Fitting an antibody to a DUF1569 domain-containing protein

How does a binder grip a surface covered in charges that water already satisfies? This site on a DUF1569 domain-containing protein from Acidobacteriota mixes acidic and basic side chains with small nonpolar patches, spread over helices and loops. Any polar group that a binder buries gives up water and needs something in return.

Target sequence: MKSLFNPADRESLSHRLAALEPDAQRQWGKMDPAQMLKHCSIALGDLLGDRSVKQAFLGKLITPLIRGQIFGEKPFRRNSPTDPIYVVSDLQDFEAERTRLATLIDRVVQRGAAKTEGRVHPFFGRLSGDQWGRLIYKHFDHHLRQFGV

Starting antibody Fv: VH: DVQLQESGPSLVKPSQTLSLTCSVTGDSITNRSWSWIRKFPGNRLEYMGYVYYSGSTWYNPSLKSRISITRDTSKNQYYLDLNSVTTEDTATYYCANSRTGYWGQGTLVTVSA VL: DIVLTQSPATLSVTPGNSVSLSCRASQSIGAFLHWYQQKSHESPRLLIKAASTRMSGIPSRFSGSGSGTDFTLSINSVETEDFGMYFCQQYKGPPATFGGGTKLEIK

Predicted complex (target, then binder):
């Protein structure tokens, strides 16, 4: 199982993120690289913040049906829908967003799986620290693949 | 192939504004981020700032009150203005996109009375 | 600012021998490090991006390794064309910063 909390998997993600270029060709979707970086940062910011997060109604209905796919070893499908609260469509500064995301990743890793235990994902609900690590890895892997890294 | 060429004065007096132009060929400046970097005597390099493909800018805090980076997309050029120069601003100035490895040849600017 | 410390400042080598150049960051920068070569009267040339990815056209005798705070540029079987200055650059935190350089010279 790949996880952000595994040092080797984190190093791999860091290398891939460092190789991402501002003009990278997207393989699917509508975001550019800077918008994708901000999208990922919003998701991590919710995990790190004090903001009360409740599972969306659609997430309550669908998550039990897709749980194996979410937390399994297979990558997310191309063009998988994203939560509307994470959609980024305006212009973003690539260098600033890359730095912000790298900093947020460091903060999540510094807290570790134990400190993420039980926090609520807006779509998937309450997750264990292990589930958070796997979900974050798969989410980053998905968007890195979206830009060929 | 992408090429960058710096142009501007080689001598600037203290307190004046240093103005340089970078002409880009082989790519549109709206496709990438473009930066100014300078190399001081003694081989110390300083990242001055950049203009992002969206038109947004970032400036090194050490230069923030003195630096301006602008562009003219119709000419495929971007510019450096550095105000209130002193002899400590004597350096070779490069335009670059350092992430892709494209750098200009550099232009030496001497600040002296 | 994130400080990059390169060592040694000067490295004398006989062509054919192998060398390693060190770059150390004052805080973790992940893999956000580039290596440049600058020969006399030339602009810098990007050798290695993202700590370990060799740029197209760079000879295979150049390799980069490391992550976090400790990074190494290795040159196997140095050739006479390799002499010059080598700089590391981090791009994790603004401002991007450079090391002080290592001069590779003939012994």
């Amino acid at each position: 199982m790949k996880s952000l909390f595994n040092p080797a998997d984190r190093e791999s993600l860091s290398h891939r993120l460092a190789a991402l270029e501002p003009d990278a060709q997207r393989q699917w979707g509508k975001m550019d690289p800077a918008q994708m970086l901000k999208h990922c940062s919003i998701a991590l910011g919710d995990l790190l913040g004090d903001r009360s997060v409740k599972q969306a109604f659609l997430g309550k209905l669908i998550t039990p049906l897709i749980r194996g796919q979410i937390f399994g070893e297979k990558p997310f499908r191309r063009n998988s829908p994203t939560d509307p609260i994470y959609v980024v469509s305006d212009l973003q500064d690539f260098e600033a967003e890359r730095t912000r995301l790298a900093t947020l990743i460091d903060r999540v890793v510094q807290r570790g799986a134990a400190k993420t235990e039980g926090r609520v994902h807006p779509f998937f609900g309450r997750l264990s620290g292990d589930q958070w690590g796997r979900l974050i890895y798969k989410h980053f892997d998905h968007h890195l693949r979206q830009f060929g890294v | 192939d992408v090429q960058l060429q710096e142009s501007g004065p080689s001598l600037v007096k203290p307190s004046q504004t240093l103005s340089l132009t970078c002409s880009v060929t082989g790519d549109s400046i709206t496709n990438r981020s473009w930066s100014w970097i300078r190399k001081f005597p003694g081989n110390r390099l300083e990242y001055m700032g950049y203009v992002y493909y969206s038109g947004s800018t970032w400036y090194n805090p050490s230069l923030k009150s003195r630096i301006s980076i602008t562009r003219d997309t119709s000419k495929n050029q971007y510019y450096l203005d550095l105000n209130s120069v002193t002899t400590e601003d004597t350096a070779t100035y490069y335009c670059a996109n350092s992430r892709t490895g494209y750098w200009g040849q550099g232009t030496l600017v001497t600040v002296s009375a | 600012d994130i400080v990059l410390t390169q060592s040694p400042a000067t490295l004398s080598v006989t062509p054919g021998n192998s060398v390693s150049l060190s770059c150390r960051a004052s805080q973790s920068i992940g893999a956000f490090l580039h290596w440049y070569q600058q020969k006399s009267h030339e602009s810098p040339r990007l050798l290695i991006k993202a700590a370990s990815t060799r740029m197209s056209g760079i000879p295979s005798r150049f390799s980069g390794s490391g992550s976090g705070t400790d990074f190494t540029l290795s040159i196997n079987s140095v050739e006479t064309e390799d002499f010059g200055m080598y700089f590391c650059q981090q791009y994790k935190g603004p401002p991007a910063t450079f090391g002080g350089g290592t001069k590779l010279e003939i012994k």

H: and L: mark the binder's heavy and light chains, unprefixed residues belong to the target, and numbering runs sequentially along each chain. All structures and outcomes here are computed, and none has been confirmed by experiment. Each step is compared with the working design, the best one so far.

Does the H:Y52→F variant show enhanced affinity over the starting design? Prediction: no, diminished. This CDR-H2 tyrosine rests against D93 and F94 and hydrogen-bonds to the F94 backbone. Phenylalanine keeps the ring without the hydroxyl, but the variant cannot be placed reliably, so the cause is uncertain. The change is dropped.

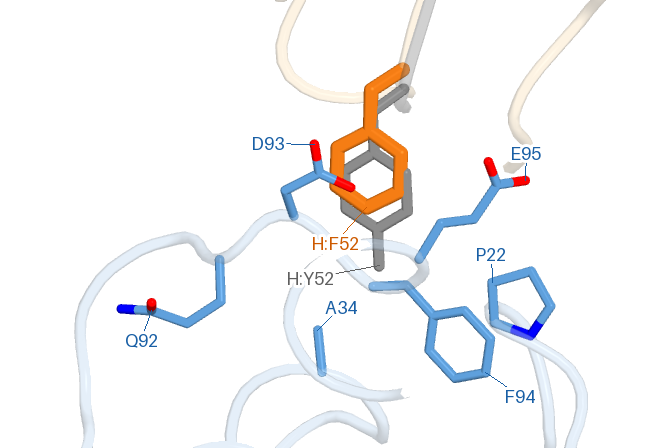
H:Y52→F near D93 and F94, with the old side chain gray, the new one orange and target residues blue. The close-ups each come from a single predicted structure, whose polar contacts are dashed; some don't hold up in repeat predictions, and the text doesn't count them.

Does L:K92→Q make this binder stickier? Prediction: no, far less sticky. The CDR-L3 lysine lies against A102, forms a salt bridge with D106 and hydrogen-bonds through its backbone to T99. The glutamine variant yields no trustworthy complex, plausibly because a neutral amide cannot replace the charge pair. Lysine stays.

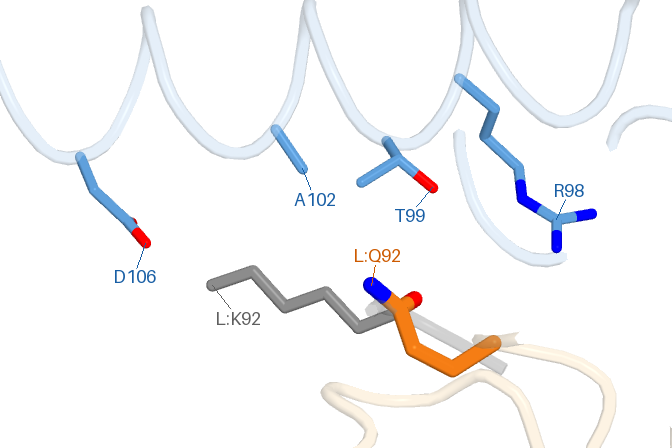
L:K92→Q beside T99, A102 and D106.

What does H:R32→D do to affinity? Prediction: reduces it sharply. In CDR-H1, the arginine pairs with D23 on a target loop. Aspartate would turn that attraction into repulsion, which may be why no dependable binding arrangement emerges. The change is discarded.

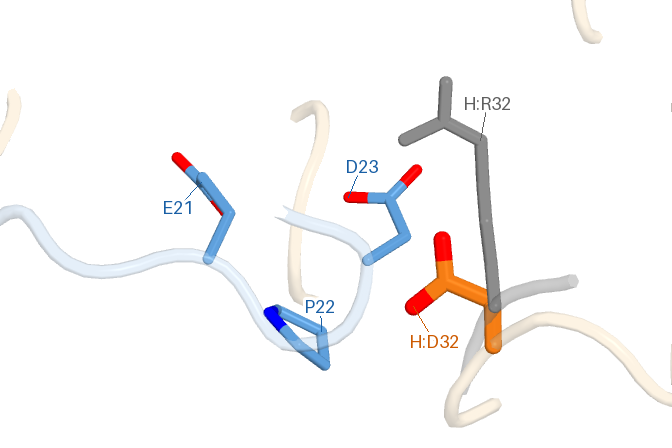
H:R32→D with E21, P22 and D23.

Is binding better after H:T100→L, or not? Prediction: not better, about unchanged. The CDR-H3 threonine only grazes E21, and leucine finds no lasting partner. Elsewhere, the L:A31 backbone bond to S14 and the packing of L:S67 on E11 disappear at little apparent cost. The working design keeps threonine.

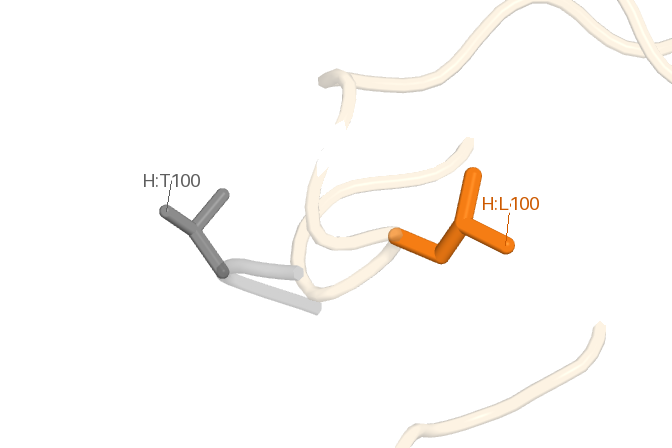
H:T100→L, with the old binder overlaid on the new pose and no target residue close enough to draw.

Does the L:T53→I variant show enhanced affinity? Prediction: yes, enhanced. Threonine at this CDR-L2 position has no consistent contact, whereas isoleucine just brushes A19. A nonpolar side chain probably suits the alanine's methyl group, though so light a touch may not explain the whole gain. The change enters the working design.

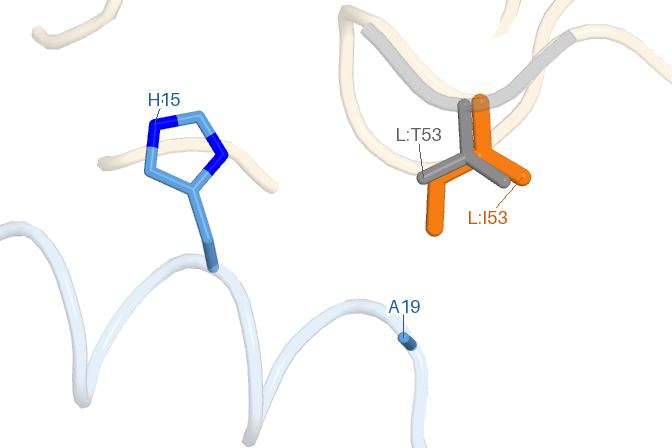
L:T53→I near H15 and A19.

Does H:T57→R/H:R99→H/L:A31→R make the binder stickier? Prediction: no, much less sticky. Beforehand, H:T57 has no regular partner, H:R99 in CDR-H3 forms salt bridges with E21 and D23, and L:A31 in CDR-L1 sits against H15 with its backbone bonded to S14. Weakened charge pairing or crowding beside the helix could be responsible, but the variant has no reliable structure and the changes cannot be separated. None is kept.

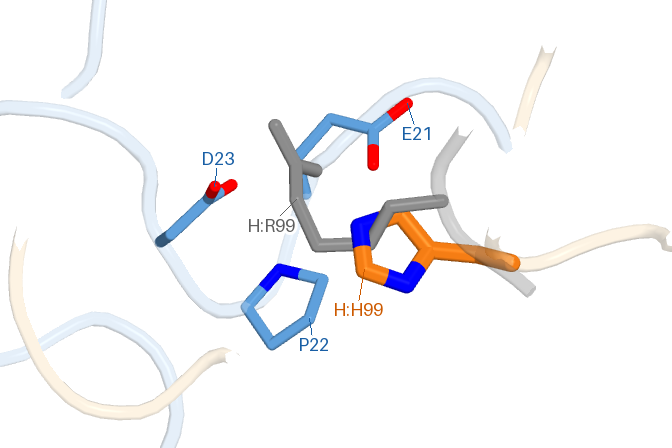
H:R99→H with E21, P22 and D23.

What does H:Y52→F do to affinity now that L:I53 is in place? Prediction: reduces it. Here the tyrosine contacts P22, Q92, D93 and F94, while phenylalanine meets D93 and E95. Hydrogen bonds from H:Y50 to D93 and from H:Y53 to the target's D32 also vanish. Since H:Y52 shows no hydrogen bond of its own this time, a disturbed fit across the loop seems likelier than one missing bond. Tyrosine stays.

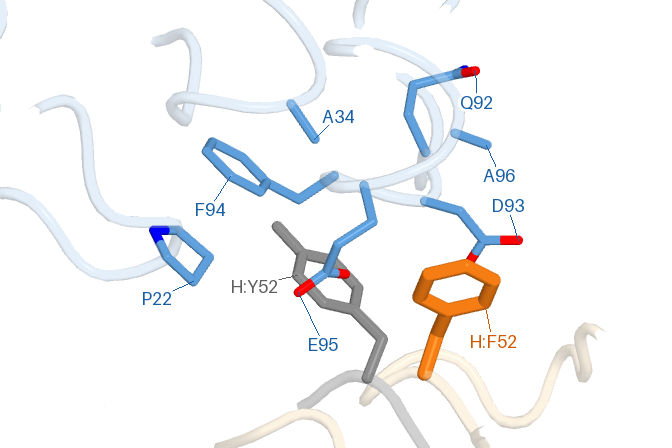
H:Y52→F among P22, Q92, D93, F94 and E95.

Is binding better after H:Y53→G, or not? Prediction: better, yes. This CDR-H2 tyrosine leans on P22 and hydrogen-bonds to D32, and glycine gives up both interactions. The contacts do not explain the gain, although a smaller, more flexible residue might let the loop settle differently. Glycine is carried forward.

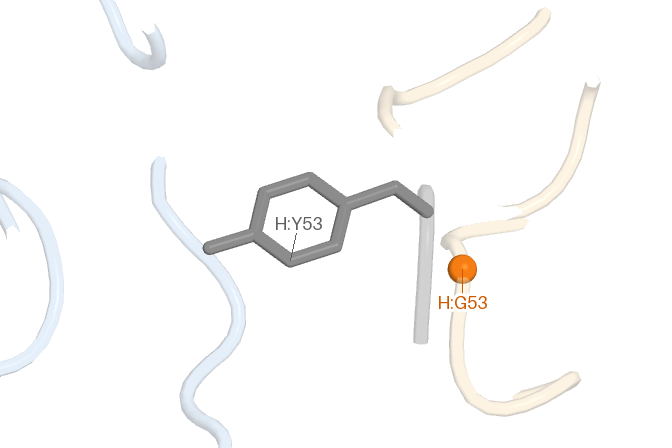
H:Y53→G, with the old binder overlaid on the new pose and no target residue within drawing range.

Does the H:R99→D/L:A50→L/L:S52→I variant show enhanced affinity? Prediction: no, greatly diminished. In the working design, H:R99 pairs with D23, while in CDR-L2, L:A50 nestles against A18 and A19 and L:S52 skims H15. No convincing complex forms afterward. Aspartate may be repelled by the acidic loop, or the larger side chains may crowd the helix. All three changes are dropped.

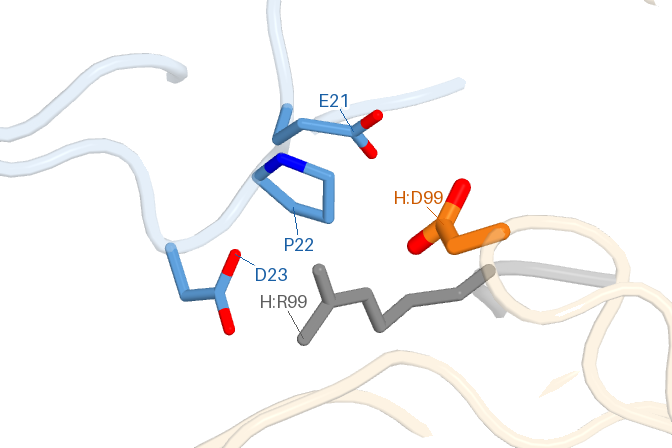
H:R99→D with E21, P22 and D23.

Does L:K92→R make the binder stickier? Prediction: no, about equally sticky. Arginine preserves the A102 contact and the D106 salt bridge, adding a hydrogen bond to T103 and a backbone one to T99, while H:Y50 loses its packing against D93. Set beside the glutamine result, this suggests that positive charge is what counts here. The working design retains lysine.

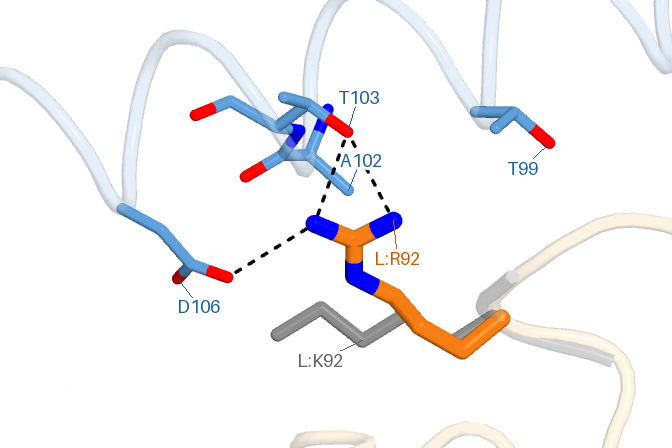
L:K92→R beside T99, A102, T103 and D106.

What does H:Y52→F/H:R99→P/L:I53→L do to affinity? Prediction: leaves it about where it is. H:F52 keeps the tyrosine's contacts with L91, Q92 and D93 but lacks its hydrogen bond to the Q92 backbone. H:P99 trades the D23 salt bridge for contact with P22, and L:L53 covers A19 as isoleucine does. The H:R99 charge thus looks dispensable in this combination, though gains and losses may cancel. The set is not adopted.

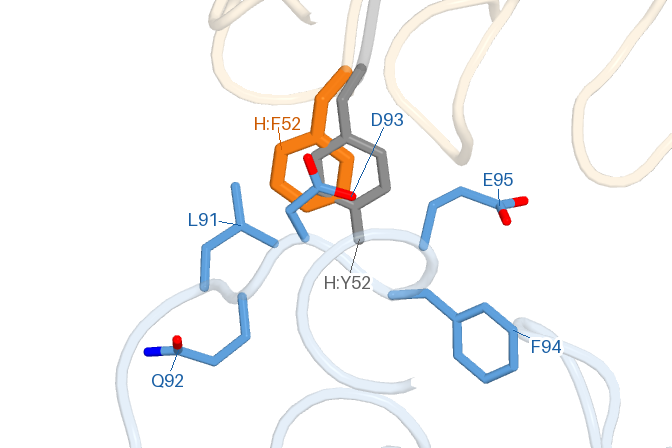
H:Y52→F with L91, Q92 and D93.

Is binding better after H:Y52→R, or not? Prediction: no, it is worse. Arginine gains salt bridges with D93 and E95 but loses hold of L91 and Q92. The packing of H:Y50 on D93 and the L:A31 backbone bond to S14 go too. An aromatic ring apparently fits this loop better than an added charge, perhaps because charged groups are costly to pull from water. The change is discarded.

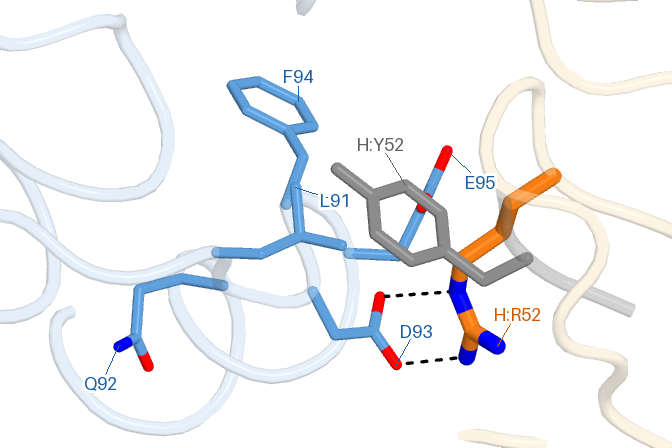
H:Y52→R with L91, Q92, D93 and E95.

Does the H:Y50→L/L:F32→L/L:A50→S variant show enhanced affinity? Prediction: no, severely diminished. H:Y50 hydrogen-bonds to D93 and lies against it and E95, L:F32 spans two helices through L17, A18, R98 and A102, and L:A50 meets A18 and A19. The variant cannot be positioned with confidence. Losing two rings and making a nonpolar contact polar could each hurt, so no single change takes the blame. The working design stands.

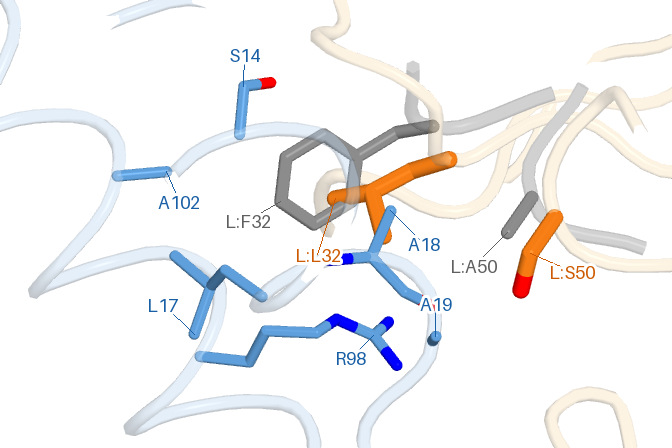
L:F32→L/L:A50→S near L17, A18, A19, R98 and A102, with the variant overlaid on the earlier design's pose.

Does H:Y52→F/H:W58→Y/L:A96→Y make the binder stickier? Prediction: yes, stickier. H:F52 again holds L91, Q92 and D93 without the Q92 hydrogen bond, and neither H:W58 nor H:Y58 engages the target steadily. In CDR-L3, L:Y96 reaches E95 with a hydrogen bond where alanine has no partner. That bond is a plausible contributor, but no step isolates it. All three changes are kept.

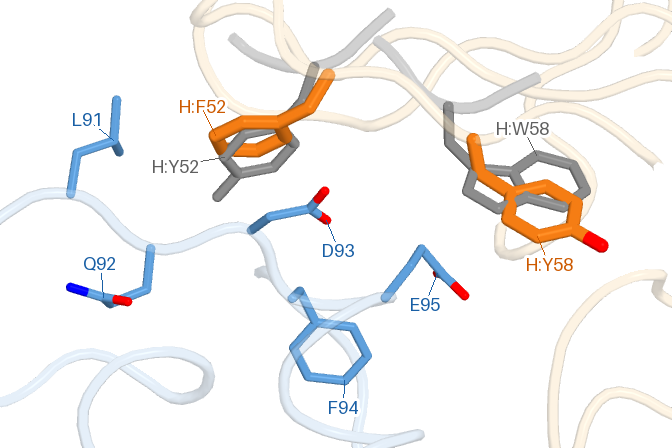
H:Y52→F/H:W58→Y with the target stretch from L91 to E95.

What does H:R99→Q/L:A31→I/L:F32→L do to affinity? Prediction: reduces it greatly. H:R99 now forms salt bridges with E21 and E95 and bonds to the L20 backbone, despite the like charge of R98 nearby. L:A31 meets S14 and H15, and L:F32 rests on L17, A18 and R98. With no credible structure for the variant, lost charge, added bulk and the missing ring all remain possible causes. The changes are dropped.

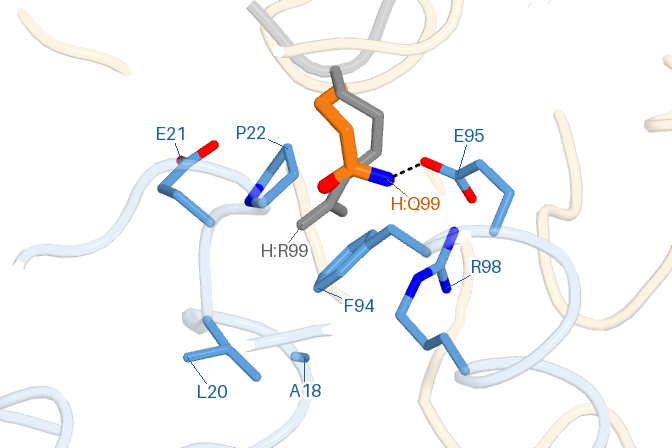
H:R99→Q among L20, E21, E95 and R98.

The best design overall carries H:Y52→F/H:Y53→G/H:W58→Y/L:T53→I/L:A96→Y and is predicted to bind far better than the start, with a confidently modelled interface.

Final sequence: VH: DVQLQESGPSLVKPSQTLSLTCSVTGDSITNRSWSWIRKFPGNRLEYMGYVFGSGSTYYNPSLKSRISITRDTSKNQYYLDLNSVTTEDTATYYCANSRTGYWGQGTLVTVSA VL: DIVLTQSPATLSVTPGNSVSLSCRASQSIGAFLHWYQQKSHESPRLLIKAASIRMSGIPSRFSGSGSGTDFTLSINSVETEDFGMYFCQQYKGPPYTFGGGTKLEIK

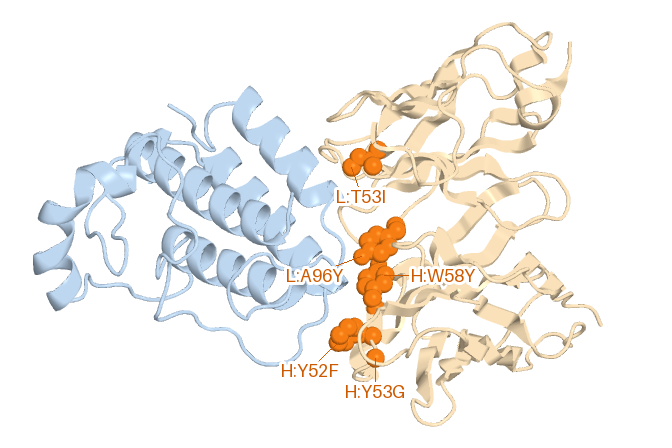
The whole final complex, with the target pale blue, the binder pale orange and side chains that differ from the start as orange spheres.

What, then, does this target want? The predictions favor positive charges facing D23 and D106, supplied by H:R32 and by L:K92 or an arginine in its place. Over A18 and A19 they favor a nonpolar surface, including L:I53. The small L:A31 and L:A50 and the aromatic L:F32 also look worth keeping, although they are only ever changed in groups, and the untested L:Y91 links A18 and R98.

Along L91 to E95, the favored design offers aromatic rings, with H:F52 packing on the loop and H:Y50 and L:Y96 hydrogen-bonding to the acids. H:F52 is tolerated only in combinations that include H:G53, itself preferred over tyrosine. H:R99 pairs with nearby acids, but its partners shift and it is not shown to be essential. The predictions argue against placing an acid opposite D23, removing the charge opposite D106, or trading the ring beside L91 and Q92 for extra salt bridges.